The target was a bacterial helicase C-terminal domain-containing protein.

Target sequence: MNIKKKLKTVNADEFGLPSRIKLAIDSKDNHYIIKNIKSRIIMKDGEKINEIANQIKPNTKGLVFLATTAPVCSKTKNYLEEKKINIVFDYIVL

Starting minibinder sequence: MNVDMDDAYQDVATMIDRNHSRSAVLSEIRAKYTGRLSSSQFAELIRFFRLRFDLTMAELAAAS

Backbone model:
């Protein structure tokens, strides 16, 4: 049985972030930066994702993830992992 | 001759950010990368450009 991770939306402005930034939370206080884009995620995107994560981490007990359906460049994936931001592909936002 | 595709994708994203004309950026991509990539690599770069250009223009419209 393949169970997708169930996420709830949260307002980015709670973290001093622009409201257009899409965030979600799970039951364990992990936060997910949602990037549902069609184009490949590149290093420029990874740098912005880390900036967003740095605004979330001081205010959460859980981890910060990137949630995306897009392919991720190898260098960008390695950079995010170095920053303790792992990637989730199989999720549902409620 | 060995172009790092991750660097090429990043370069195209930078071109889009500094010039919001589809035809101008496409011309710049062709000028820089024609003859430096395999046919399949160039096709992937152009596909990335089309998707990223549309994304960037949509994001600019939403922010205004």
């Amino acid at each position: 049985m393949n169970i997708k991770k169930k996420l709830k939306t949260v307002n980015a402005d709670e973290f001093g972030l622009p409201s257009r930034i899409k965030l979600a939370i799970d039951s364990k206080d992990n936060h997910y930066i949602i990037k549902n884009i069609k184009s490949r995620i590149i290093m420029k995107d990874g740098e912005k994702i880390n900036e967003i994560a740095n605004q979330i981490k001081p205010n959460t007990k859980g981890l910060v993830f990137l949630a995306t359906t897009a392919p991720v460049c190898s260098k960008t994936k390695n950079y995010l992992e170095e920053k303790k931001i792992n990637i989730v592909f199989d999720y549902i936002v409620l | 001759m060995n172009v790092d595709m991750d660097d090429a994708y990043q370069d195209v994203a930078t071109m889009i950010d500094r010039n919001h004309s589809r035809s101008a950026v496409l011309s710049e991509i062709r000028a820089k990368y024609t003859g430096r990539l395999s046919s399949s690599q160039f096709a992937e770069l152009i596909r990335f450009f089309r998707l990223r250009f549309d994304l960037t223009m949509a994001e600019l419209a939403a922010a205004s």

All structures, and all verdicts on whether binding rose, fell or held, were computed rather than measured.

Trial 1 replaced Q with E at position 10, in the binder's first helix, and the variant ranked higher than the start. Q10 had rested against target K44 and hydrogen-bonded to its backbone. E10 lay against target I42 and M43 and bonded to the backbones of both M43 and K44. The target passes from loop into helix here, so the charged carboxylate probably suited the exposed backbone NH groups better than a neutral amide did. This variant became the running best.

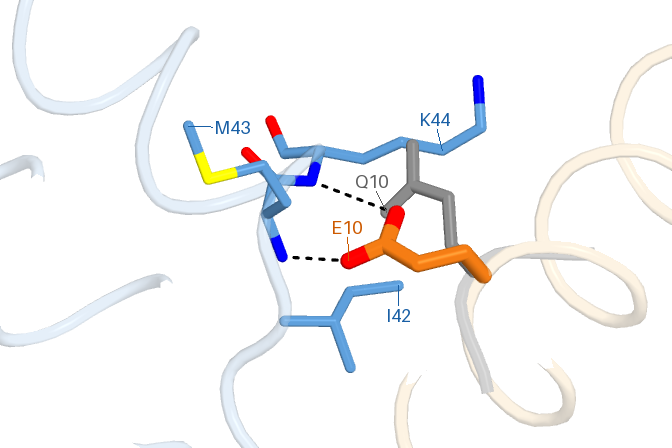
Q to E at position 10, with the old side chain in gray, the new one in orange and target I42, M43 and K44 in blue. The close-ups each come from a single predicted structure, whose polar contacts are dashed; the text goes by what most predictions agree on, which may be fewer bonds.

Trial 2, F to M at position 48 in the third helix, was a predicted loss and was not kept. The phenyl ring had covered target loop residues S39, R40 and I42, whereas methionine only grazed S39 and I42. A thin, flexible chain was apparently a poor substitute for a broad, rigid face.

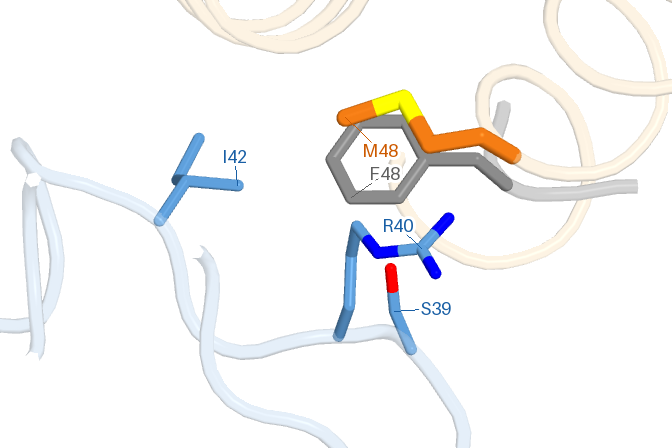
F to M at position 48, beside target S39, R40 and I42.

Trial 3 changed E to F at position 10 and ranked far below the running best. The model could not place this binder reliably, so its contacts were unknown. Phenylalanine's side chain cannot make the hydrogen bonds that E10 had formed with the backbone of target M43 and K44, a likely part of the cost.

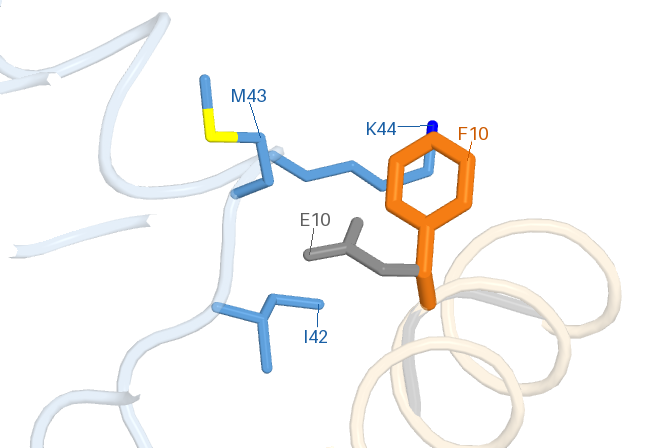
E to F at position 10, overlaid on the earlier design's pose, with target I42, M43 and K44.

Trial 4 combined M to S at position 1 with D to E at position 17, and the result was expected to be a stronger binder. Position 1, in a loop, had no lasting contact with the target in either form. In the first helix, D17's salt bridge to target K44 gave way to a light touch from the longer E17, while binder T14 gained a hydrogen bond to that lysine. These contacts did not clearly explain the gain, and neither replacement was tested alone. Both entered the running best.

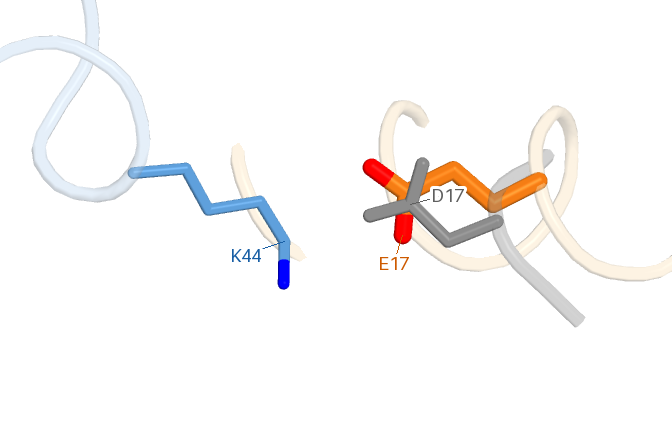
D to E at position 17, next to target K44.

Trial 5 paired D to E at position 6 with E to P at position 10, for a large predicted loss. D6 had leaned on target C73 and K75 and bonded to the K75 backbone, but the variant gave no trustworthy complex to compare. Proline removes the carboxylate at position 10 and tends to disrupt helices, which may have been enough, although the replacement at position 6 could have contributed.

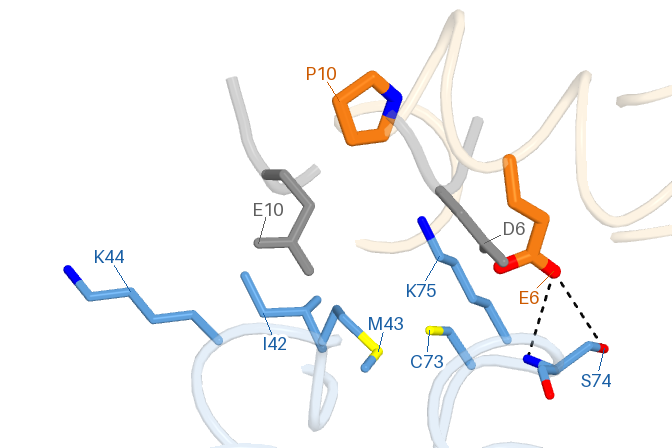
D to E at position 6 and E to P at position 10, with target I42, M43, K44, C73, S74 and K75.

Trial 6 changed F to Y at position 42 and L to I at position 51, both in the third helix, and ranked lower. Binder position 42 made no sustained target contact before or after. I51 still met target K38 and S39, as leucine had, but binder F48 and R52 lost their packing against S39. Isoleucine branches closer to the backbone and may have shifted its neighbors, though its effect could not be separated from the tyrosine's.

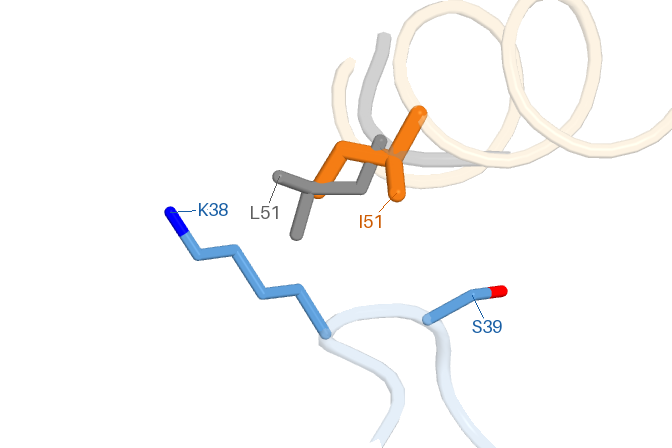
L to I at position 51, against target K38 and S39.

Trial 7, E to Y at position 10, left the design less likely to bind, by the model. Tyrosine lay against target M43 and K44 without glutamate's hydrogen bonds to their backbone. Binder Y9 gained contact with target I42, while binder T14 lost its bond to K44. The setback was smaller than with phenylalanine, but both results suggested that aromatic bulk could not stand in for the backbone bonds.

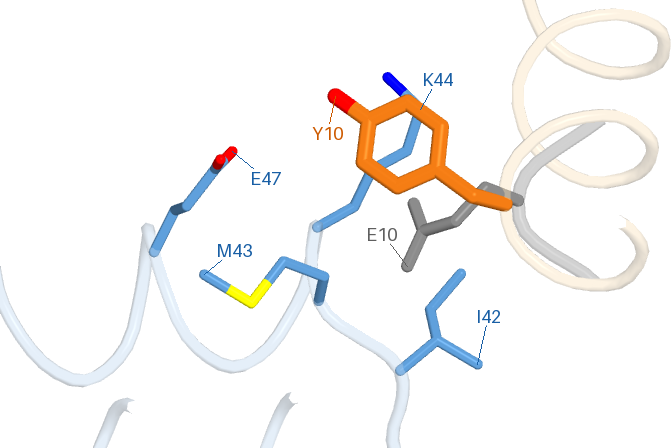
E to Y at position 10, among target I42, M43, K44 and E47.

Trial 8 changed E to M at position 59 and was computed to be about neutral. Neither side chain engaged the target from this site late in the third helix. Binder F48 lost its contact with target S39 at no evident cost. The running best kept E59.

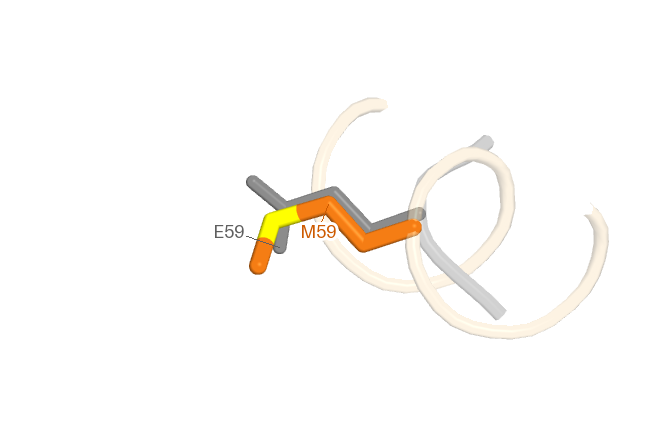
E to M at position 59, with no target residue near enough to draw.

Trial 9, A to D at position 62, ranked about level with the running best and was not adopted. This position near the binder's C terminus held no persistent target contact as either residue, so the added charge presumably had no partner.

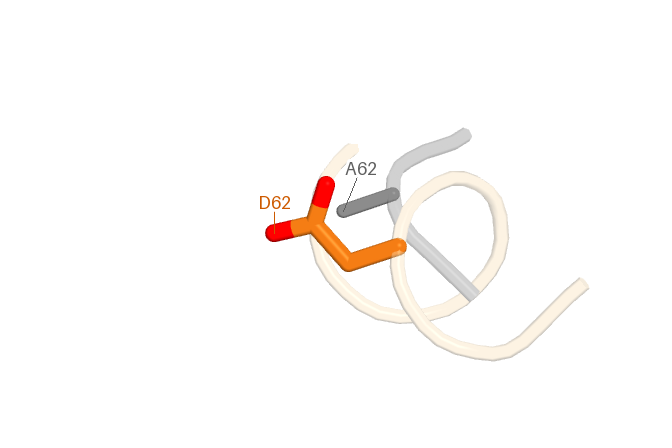
A to D at position 62, with no target residue within drawing range.

Trial 10 joined E to V at position 10 with R to T at position 52, and was computed to be strongly unfavorable. From the third helix, R52 had lain along target S39 and I42 and formed a salt bridge with target D45. No dependable binding arrangement emerged for the variant. Valine cannot supply E10's hydrogen bonds, and threonine lacks arginine's reach and charge, so either or both could have been responsible.

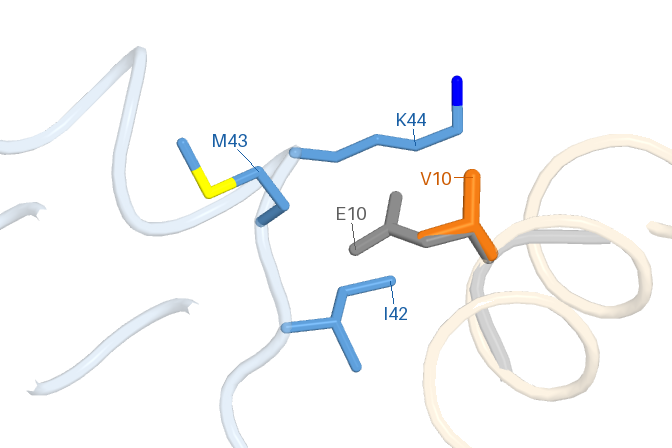
E to V at position 10, superimposed on the earlier design's pose, with target I42, M43 and K44.

Trial 11 changed A to L at position 13 and R to G at position 52, giving a design expected to be a much weaker binder. Its placement on the target was uncertain. A13, in the first helix, had sat against target K44, where leucine might have been too bulky. Glycine removed the side chain that paired with target D45 and may also have loosened the third helix. The trial could not distinguish these effects.

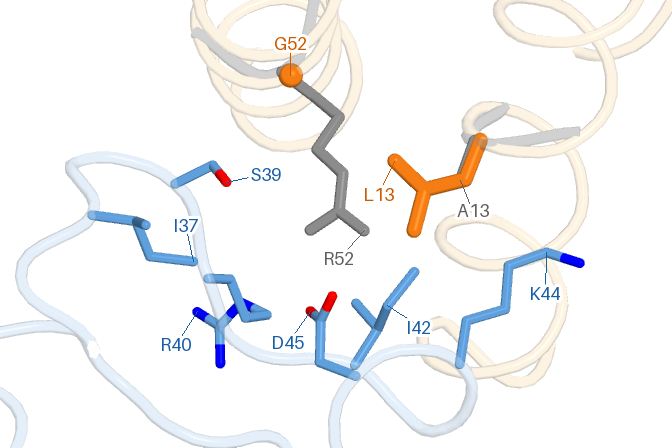
A to L at position 13 and R to G at position 52, laid over the earlier design's pose, with target I37, S39, R40, I42, K44 and D45.

Trial 12, E to G at position 10 together with E to Q at position 44, ranked far lower. The model found no convincing complex. Binder E44, in the third helix, had only brushed target R40, whereas E10 had bonded to the backbone of target M43 and K44. That made the glycine the likelier cause, though it was not tested separately.

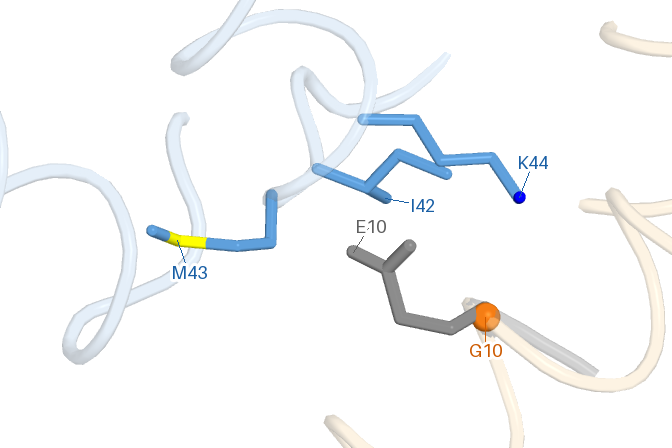
E to G at position 10, placed on the earlier design's pose, with target I42, M43 and K44.

Trial 13 changed F to L at position 48, and the predicted loss was large. Leucine retained contact with target R40 but lost the ring's contacts with S39 and I42. Binder R52 also stopped packing against target S39, and binder D6 lost its bond to the backbone of target K75. Together with the methionine result, this implied that the site needed the ring's size and shape as well as its hydrophobicity.

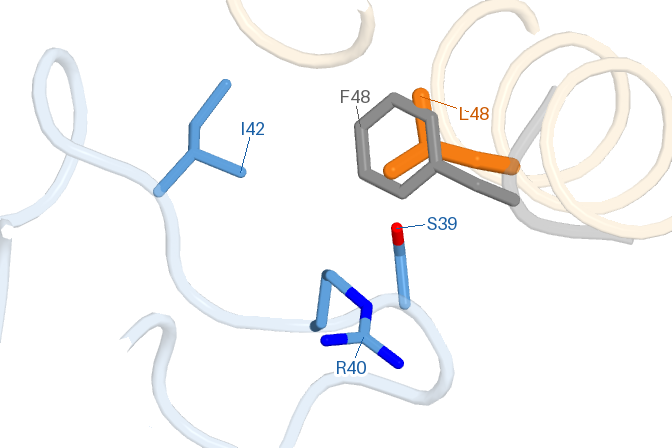
F to L at position 48, facing target S39, R40 and I42.

Trial 14 combined Y to E at position 9 with R to K at position 18, both in the first helix, and was computed to be unfavorable. Y9 had rested on target R40 and C73, and E9 formed a salt bridge with R40 instead. Elsewhere, binder F48 lost its packing with target R40, binder R52 its packing with target S39, and binder D6 its bond to target K75. Position 18 had no regular target contact either way. The new charge pair probably failed to make up for the ring, although a cost from K18 could not be excluded.

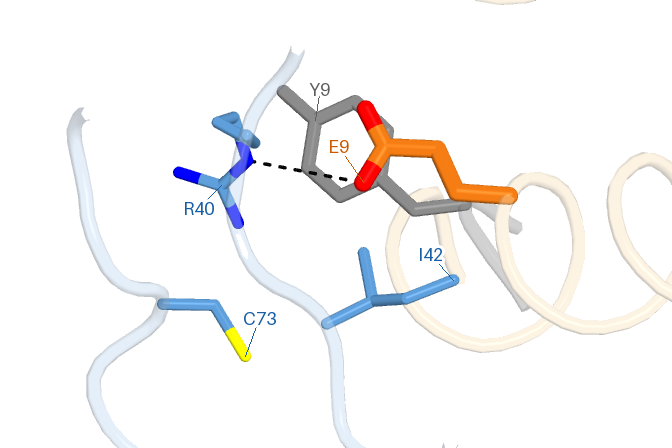
Y to E at position 9, near target R40, I42 and C73.

Trial 15, L to D at position 55 in the third helix, produced a predicted gain. Leucine had touched only target I37. Aspartate kept that contact, added target K38, and hydrogen-bonded to the backbones of K38 and S39 and to the S39 side chain. A short carboxylate seemed well matched to this loop's hydrogen-bond donors. The gain came even though binder D6 lost its packing with target C73 and its bond to K75, and binder D7 lost its salt bridge to K75. D55 joined the running best.

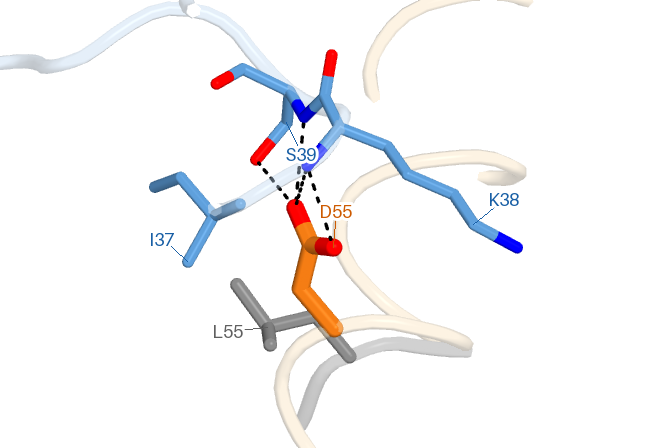
L to D at position 55, alongside target I37, K38 and S39.

Trial 16 changed D to E at position 54, and predicted binding was essentially unchanged. D54, in the third helix, had made no stable target contact, while the longer glutamate reached target K38 to form a salt bridge. Exposed charge pairs often barely repay the cost of shedding water, which may have applied here. The replacement was not kept.

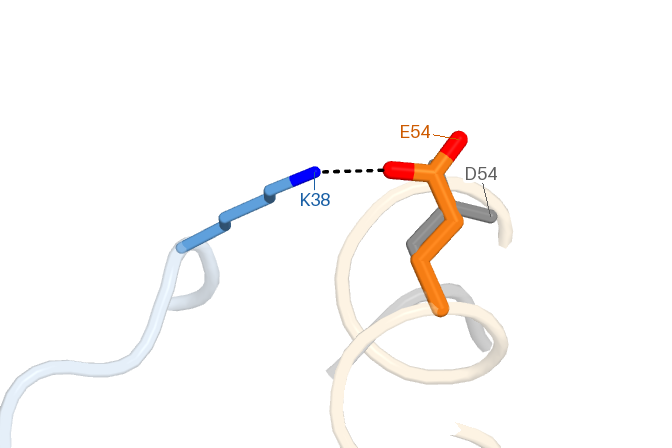
D to E at position 54, with target K38.

The best design overall came from trial 15 and ranked far above the start. It carried M to S at position 1, Q to E at position 10, D to E at position 17 and L to D at position 55.

Final sequence: SNVDMDDAYEDVATMIERNHSRSAVLSEIRAKYTGRLSSSQFAELIRFFRLRFDDTMAELAAAS

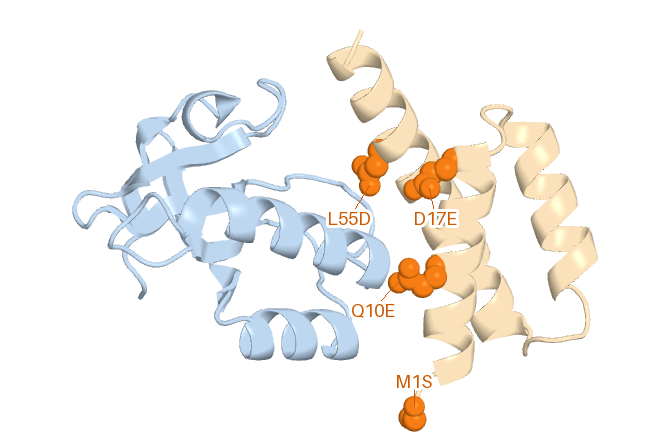
The whole final complex, with the target in pale blue, the binder in pale orange and side chains that differ from the start as orange spheres.

The final interface was modelled with confidence and centered on the target stretch from I37 to K48. The predictions favored carboxylates that could hydrogen-bond to the target backbone: binder E10 at M43 and K44, and binder D55 at K38 and S39. They also favored phenylalanine at binder position 48, spanning target S39, R40 and I42. With less certainty, because these positions changed only in pairs, they supported keeping an aromatic Y9 on target R40, a small A13 against target K44, L51 on target K38 and S39, and a long, positive R52 reaching target D45. In the final model, binder T14 also bonded to target K44, and binder E17 formed salt bridges with target K44 and K48.

The predictions argued against aromatic residues at position 10, where every departure from glutamate ranked lower, and against methionine or leucine at position 48. Shortening R52 also looked risky. Replacements at positions 59 and 62, and an extra salt bridge from position 54, brought no clear computed benefit.